Fitting a helical minibinder to an N-acetyltransferase domain

A protein surface that mixes charged and nonpolar side chains poses a chemical problem: a binder gains by covering the nonpolar groups, but must compensate any charge that it removes from water. The site considered here, on an N-acetyltransferase domain-containing protein, sets arginines among aromatic and aliphatic residues. The binder is a 64-residue protein with three helices.

Target sequence: MIKFISADDVLPLRNTILREGRLTLDECRFKGDDGESAFHLGYYAGDELVCVASFHLQQHPEFEGAGYQLRGMATAATYQGKGIGNQLVNFAIVYMRGQKVNYVWCNARKVAAKFYASLGFEIISEEFDIPGIGPHYVMYLKIQ

Starting binder sequence: SEEEEERRFYQEVEQIIEKFGGDAAKLMKALDKVANKYSKRGVPAFDIQRLMDVAEDHLPAPRQ

The two are predicted to dock like this:
Amino acid sequence: MIKFISADDVLPLRNTILREGRLTLDECRFKGDDGESAFHLGYYAGDELVCVASFHLQQHPEFEGAGYQLRGMATAATYQGKGIGNQLVNFAIVYMRGQKVNYVWCNARKVAAKFYASLGFEIISEEFDIPGIGPHYVMYLKIQ
Amino acid sequence: SEEEEERRFYQEVEQIIEKFGGDAAKLMKALDKVANKYSKRGVPAFDIQRLMDVAEDHLPAPRQ
Repeated sequence: MIKFISADDVLPLRNTILREGRLTLDECRFKGDDGESAFHLGYYAGDELVCVASFHLQQHPEFEGAGYQLRGMATAATYQGKGIGNQLVNFAIVYMRGQKVNYVWCNARKVAAKFYASLGFEIISEEFDIPGIGPHYVMYLKIQ
Repeated sequence: SEEEEERRFYQEVEQIIEKFGGDAAKLMKALDKVANKYSKRGVPAFDIQRLMDVAEDHLPAPRQ
């Protein structure tokens, strides 16, 4: 079951999956999580929240129109590889199309590029390396 | 040159991550200062913002 959730609700999975549980929940907040147009999605397996993603209204300088940046994509370890993240992002794309959003983009880790490509995202940058994290691409999806 | 300043930017970023690797607040504060420094030296704003966003998303990470 996919639901709109609060900015606070995403923090436990962000910590566990993206930060290896090393932060406080408050330290897992992103600037813009509480922005007026920001939204957050969660996938529930029964009563358990198992996948989250956050969407900030943030234009990319190379593209025109309304654009959202996808951030903080995290799936619980025992639920990975089951298409749950795909379902959650597809839900977001349909929602954004209804809101007349023109594109969604992300700074994707190279190891996650196949996941975003399977959703129709395209690589639009050269590979860039972030010290301590690894190689990335900017990936983009036009919302038609 | 912008390329030379960008290399220096990433070198300082790497040193900050090494120094503050386990302390998210100190890490992000130090990265903010370096971002401001190199913005004044001509590193493109979007490249700086891209690094800051990825750092906010994933750092601190394990050093190994």

All structures and effects on binding described here are computed, not measured.

In the starting model, Y10, V13, E14 and I17 of binder helix 1 gather around target P131. Helix 3 lies across the target's strands and loops, and the binder loop that follows it reaches target R19, L23, R109 and I133. Each trial makes a pair of replacements in the template, the best design so far, and is judged against it.

1. A55H+H58Y is predicted to improve binding. In helix 3, A55 only grazes target R19 and I133, whereas histidine rests against target I130 and I133 and hydrogen-bonds to the backbone of P131. In the following loop, Y58 keeps the old contacts with target R109 and I133 and adds L18. The larger side chains plausibly fill unused space, although neither can be credited alone and the neighboring loop contacts also shift. This variant becomes the template.

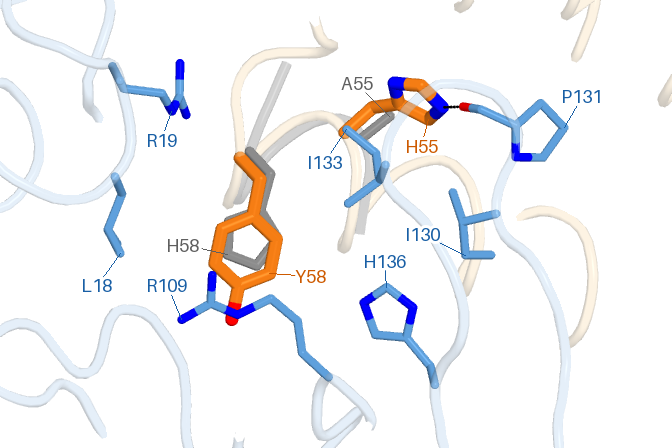
A55H and H58Y beside target L18, R109, P131 and I133, with old side chains gray, new ones orange and target residues blue. These views use one predicted model apiece and draw its polar contacts as dashes; the discussion ignores those that don't recur across predictions.

2. Taken as a pair, F46Y+E56F appears to disfavor predicted binding strongly. In helix 3 of the template, F46 lies against target H60, P61 and W105, while E56 forms a salt bridge with target R71 and a hydrogen bond to the backbone of K31. The variant cannot be placed reliably on the target. Phenylalanine supplies neither polar bond, a likely cost, though the new hydroxyl at 46 may also matter.

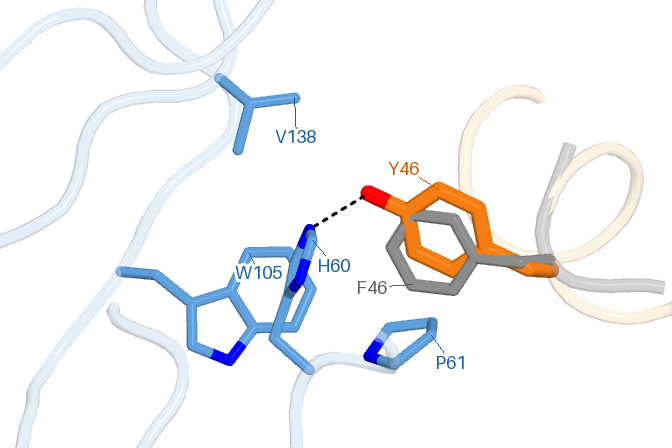
F46Y beside target H60, P61 and W105.

3. In the D53S+Y58F variant, predicted recognition of the target is far poorer than in the template. Binder D53, in helix 3, hydrogen-bonds to target Q69 and pairs with R71. Serine is shorter and uncharged, while F58 keeps the ring and loses only a hydroxyl. The missing charge is the likelier cause, but there is no dependable model of the complex to confirm it.

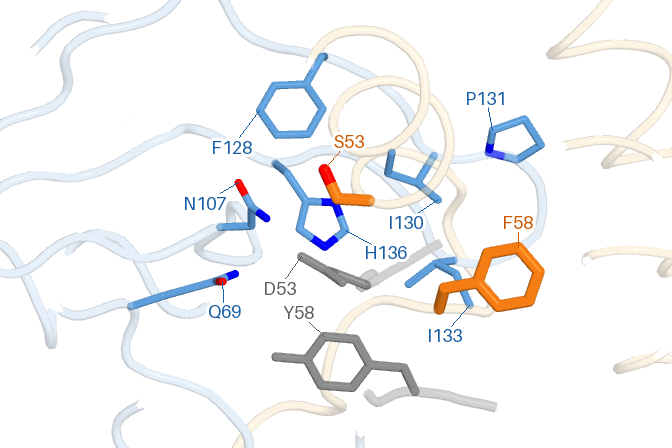
D53S and Y58F overlaid on the template's pose, near target Q69, N107 and I133.

4. V54H+P60L is expected to impair binding severely. Binder V54 sits in helix 3 among target N107, I130, I133 and H136, and loop residue P60 touches target G132 and I133. The variant's placement is uncertain. Histidine may be too bulky for the space, and removing proline may loosen the loop.

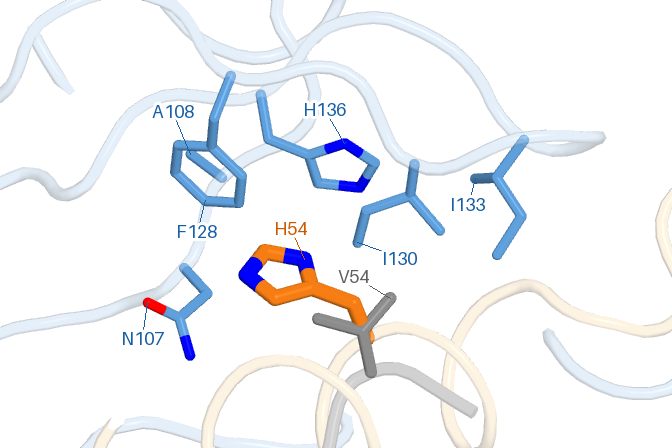
V54H among target N107, I130, I133 and H136.

5. Taken together, D53F+V54I appears to disfavor binding greatly in the computation, which finds no convincing arrangement. Phenylalanine cannot reproduce the aspartate's side-chain bonds to target Q69 and R71, and isoleucine adds bulk near target I130 and H136. Both suspected faults of trials 3 and 4 thus recur.

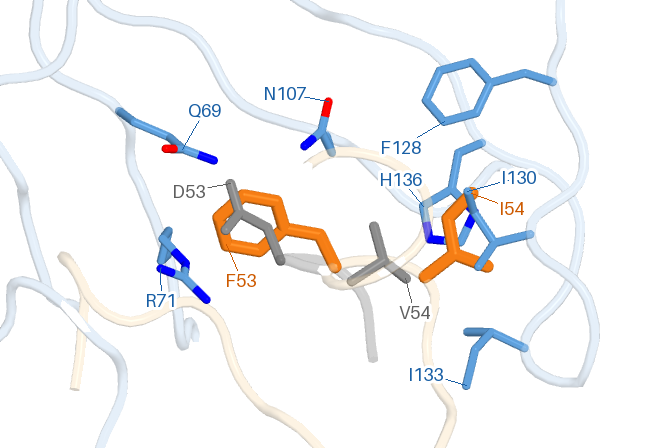
D53F and V54I overlaid on the template's pose, near target Q69, R71, I130 and H136.

6. In the I17V+D57L variant, modelled recognition falls far below the template's. Binder D57, in helix 3, touches target F30 and forms a salt bridge with R71. Leucine has a similar shape without the charge, and valine shortens a helix 1 side chain that meets target P131. No reliable complex emerges, perhaps because the ion pair is gone.

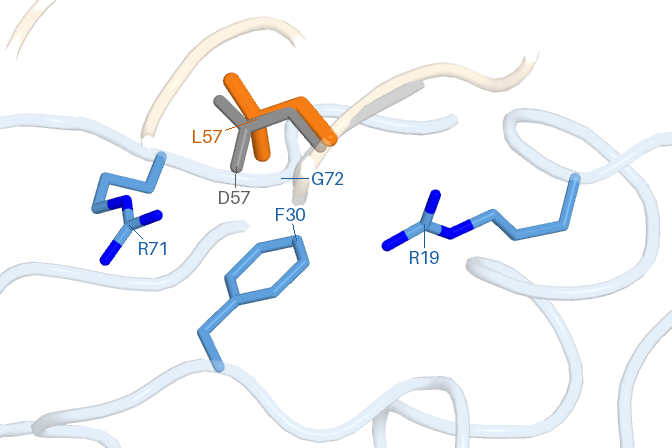
D57L beside target R19, F30, R71 and G72.

7. H55I+D57F is predicted to weaken binding greatly. Isoleucine lacks the polar ring with which binder H55 bonds to the backbone of target P131, and phenylalanine again takes an acid away from target R71. The variant has no well-defined position, suggesting that added nonpolar surface is a poor substitute for these bonds.

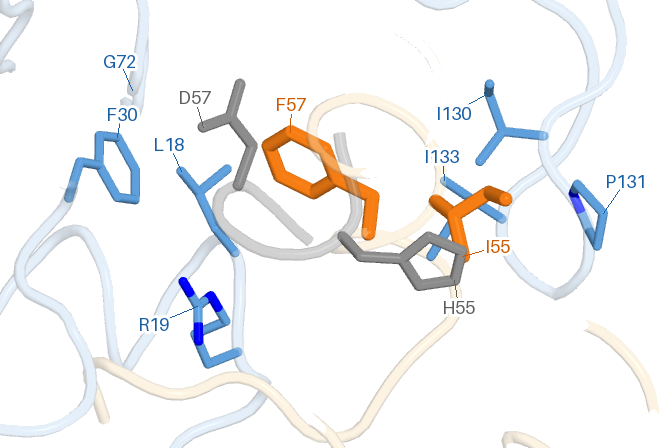
H55I and D57F overlaid on the template's pose, near target R19, F30 and P131.

8. As a pair, E56D+Y58E appears to disfavor computed binding strongly. Aspartate keeps the charge at 56 but has less reach toward target K31 and R71. Glutamate at 58 could in principle pair with target R109, yet it gives up the ring that covers target L18 and I133. The modelled complex is too uncertain to show which change matters more.

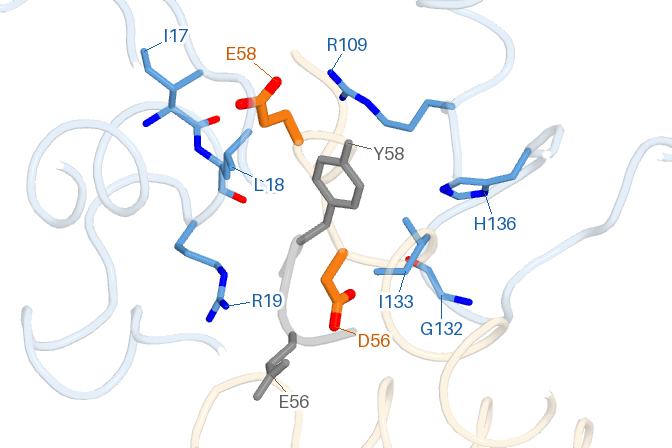
E56D and Y58E overlaid on the template's pose, near target L18, R19, R109 and I133.

9. In the D57E+L59S variant, predicted recognition is greatly improved over the template. Binder E57 retains the contact with target F30 and the salt bridge to R71. It also lies along that arginine and hydrogen-bonds to the backbone of target G72, gains that its extra methylene plausibly allows. In the loop, L59 had leaned on target R19 and R22, whereas serine hydrogen-bonds to R19. The backbone bond from binder position 57 to target R19 gives way to one from H55. Both replacements enter the template, their separate contributions unknown.

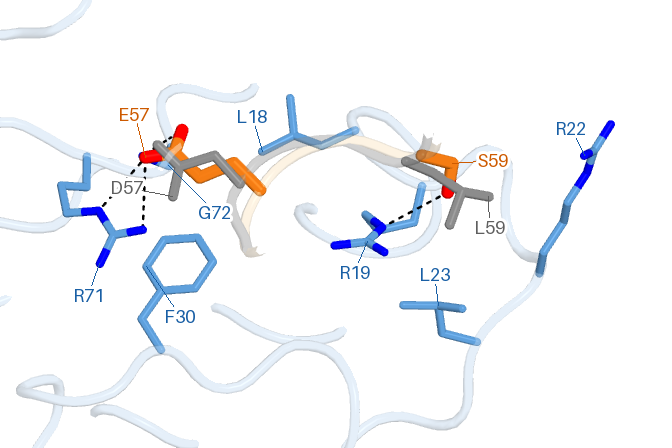
D57E and L59S beside target R19, R22, F30, R71 and G72.

10. F46E+E56D is expected to impair binding severely. Glutamate at 46 only brushes target H60 and P61 and loses W105. Aspartate at 56 still pairs with target R71 and touches F30, but no longer bonds to the backbone of K31. Preserving the salt bridge seems insufficient when aromatic packing and this hydrogen bond are lost together.

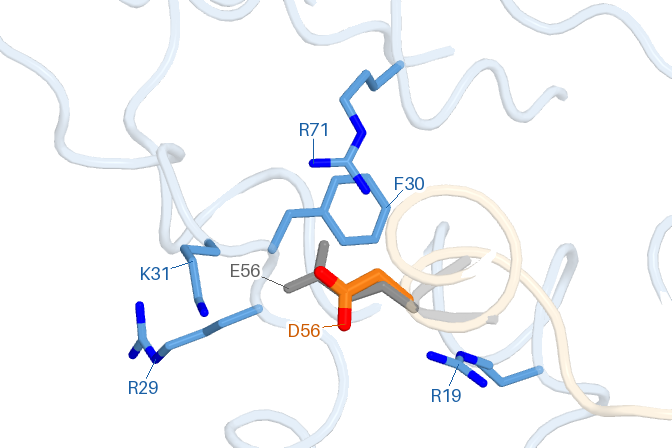
E56D beside target F30, K31 and R71.

11. In combination, R50G+E57Y appears to disfavor modelled binding strongly. Glycine removes the side chain that rests on target F128 and may destabilize helix 3. Tyrosine removes the carboxylate that links target R71 and G72. Either could explain why the variant finds no trustworthy fit.

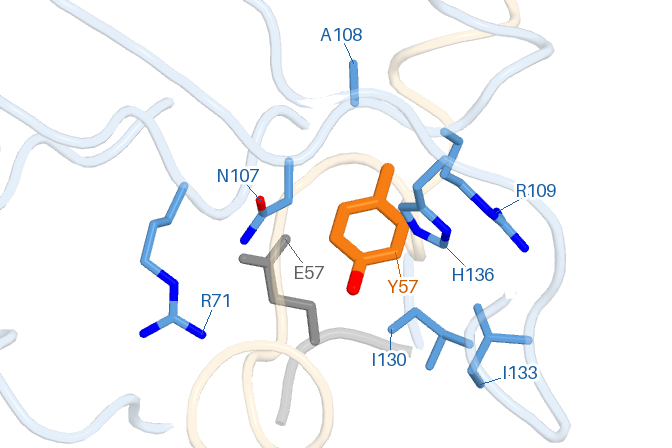
E57Y overlaid on the template's pose, near target R71, N107 and R109.

12. In the I17L+E56V variant, computed recognition is much poorer than in the template, and the binder's position is unresolved. Leucine conservatively changes a side chain that faces target P131. Valine seems the more disruptive, since it cannot make the glutamate's bonds to target K31 and R71, and its beta branch suits a helix poorly.

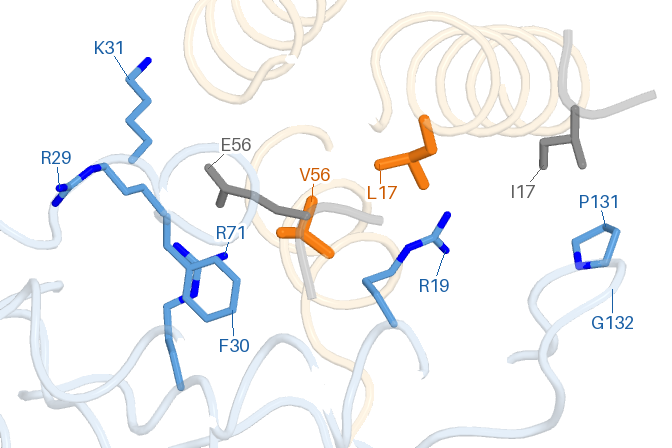
I17L and E56V with target F30, K31, R71 and P131.

13. D32W+P60S is predicted to impair binding greatly. Binder D32, in helix 2, is only marginally in touch with target K31, and tryptophan finds no lasting partner. S60 leaves target G132 and I133 for a bond to the backbone of R19. Meanwhile binder A61 loses its backbone bond to target G132, and binder H55 its bond to target R19. Proline may therefore serve to hold the loop on course.

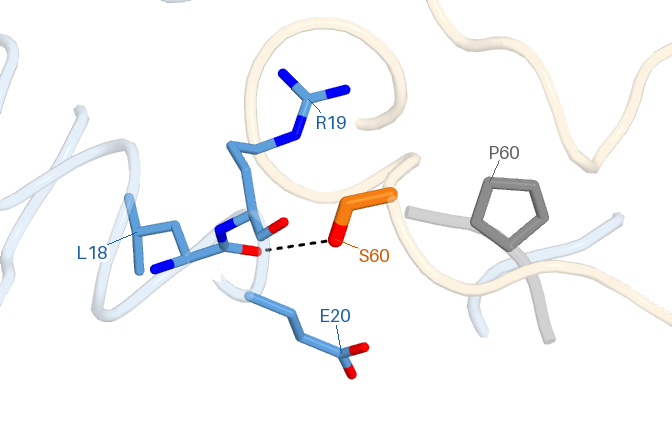
P60S near target L18, R19 and E20, with the template overlaid on the variant's pose.

14. Taken jointly, D53A+E56R appears to disfavor predicted binding heavily. Both original acids pair with target R71. Alanine deletes one charge and arginine reverses the other, presumably turning attraction into repulsion, and no credible complex results.

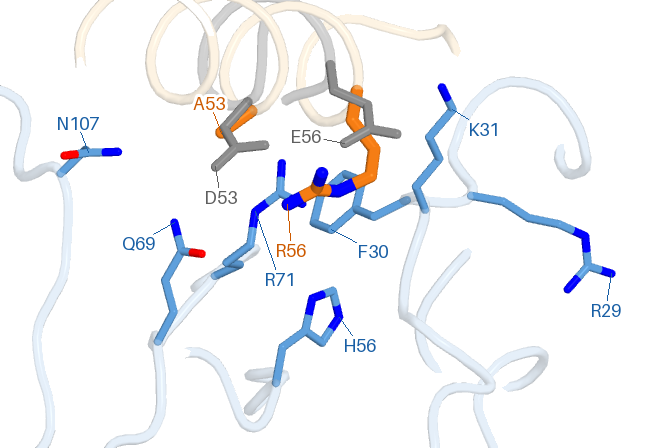
D53A and E56R overlaid on the template's pose, near target F30, K31, Q69 and R71.

15. In the V13L+S59D variant, predicted recognition is far weaker than in the template. Binder D59 exchanges serine's hydrogen bond for salt bridges with target R19 and R22, which looks favorable and does not explain the result. However, binder L13 scarcely meets target P131, binder E14 loses that proline, and binder A24 parts from target L23. The larger leucine may disturb how the helices sit, at a cost that the new ion pairs cannot repay.

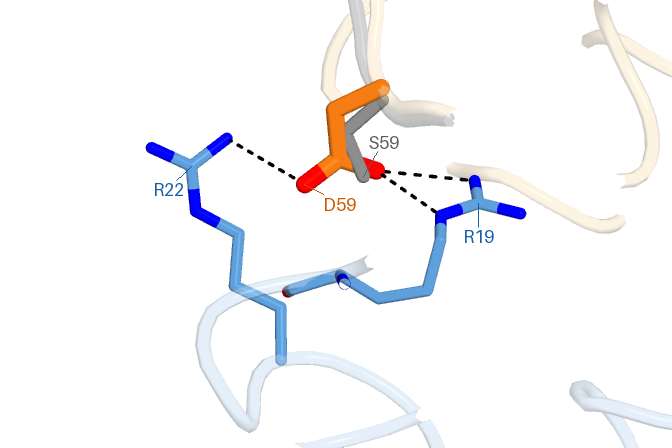
S59D beside target R19 and R22.

16. L51A+D53E is predicted to impair binding. In helix 3, L51 lightly touches target I130 and P131, and alanine keeps only a faint contact with I130. Binder E53 still hydrogen-bonds to target Q69 but loses the salt bridge to R71. The lengthening that accompanied a gain at position 57 may here carry the carboxylate out of register.

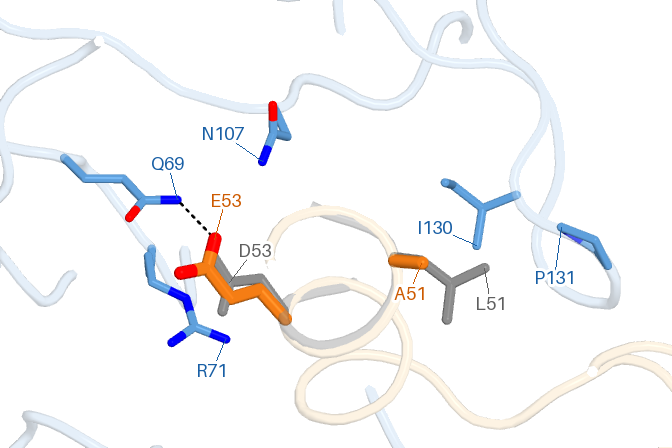
L51A and D53E beside target Q69, R71, I130 and P131.

17. Taken as a pair, V13M+H55E appears to disfavor computed binding strongly. Binder H55 lies against target I133 and bonds to the backbone of P131. Ionized glutamate cannot donate a hydrogen bond to that carbonyl, and it adds charge to an already acidic helix. Methionine may also crowd helix 1 near target P131, but the variant's geometry is too doubtful to tell.

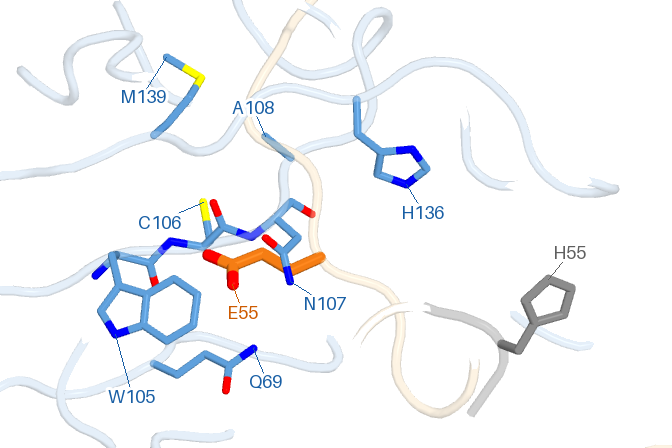
H55E overlaid on the template's pose, near target Q69, W105, N107 and H136.

18. In the R50N+E56M variant, expected recognition is far below the template's, with no secure placement. Asparagine has less reach than arginine toward target F128. Methionine roughly matches glutamate in length but lacks the carboxylate that engages target K31 and R71, so size alone seems not to satisfy position 56.

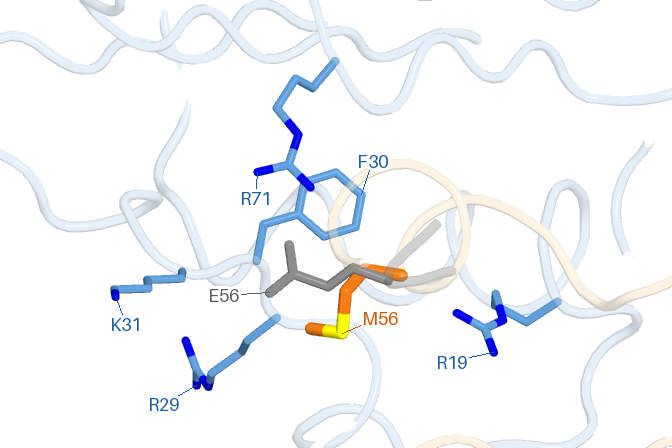
E56M beside target F30, K31 and R71.

19. V54A+A61K is predicted to improve binding. Valine touches target I130, I133 and H136, whereas alanine touches only I130. In the loop, K61 keeps the backbone bond that A61 made to target G132. Elsewhere, binder Y58 gains a hydrogen bond to target R109, while binder E57 and P60 lose some packing. A smaller residue at 54 may let the helix settle differently, but the contacts do not clearly explain the gain. Both replacements are kept.

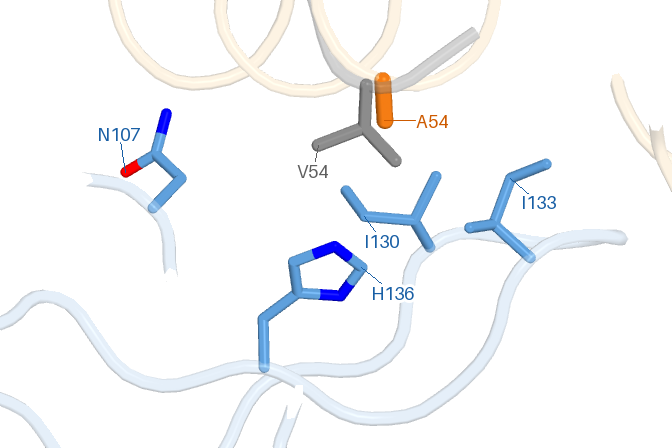
V54A among target N107, I130, I133 and H136.

The best design is that of trial 19, which carries V54A+A55H+D57E+H58Y+L59S+A61K. Its interface is modelled with confidence, and its predicted binding is far better than that of the starting design.

Final binder sequence: SEEEEERRFYQEVEQIIEKFGGDAAKLMKALDKVANKYSKRGVPAFDIQRLMDAHEEYSPKPRQ

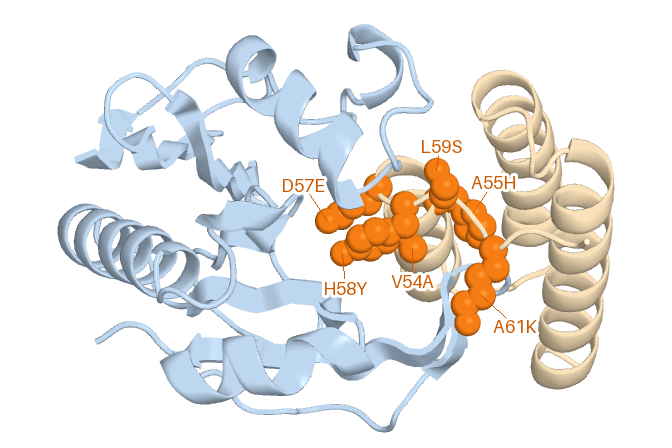
The final complex, with the target pale blue, the binder pale orange and side chains that differ from the start shown as orange spheres.

Because the replacements come in pairs, the preferences of single positions remain inferences. Above all, the predictions favor a cluster of binder acids around target R71, each of a particular length: aspartate at 53, which also engages target Q69, and glutamates at 56 and 57, which reach the backbones of target K31 and G72. Every variant that removes one of these charges fares far worse.

Around this cluster, the predictions favor phenylalanine at 46 against target H60, P61 and W105, arginine at 50 on target F128, and a small residue at 54. Histidine at 55 and tyrosine at 58 each combine ring packing with a hydrogen bond, to target P131 and R109 respectively. The preferred loop has proline at 60 and a backbone bond from 61 to target G132. It also has serine at 59, although that residue makes no steady contact in the final model. Binder Y10, V13, E14, I17 and L51 enclose target P131. The changes to avoid, on this evidence, are nonpolar or basic substitutes for the acids, extra bulk at 13 or 54, and new acids in place of the rings at 46, 55 and 58.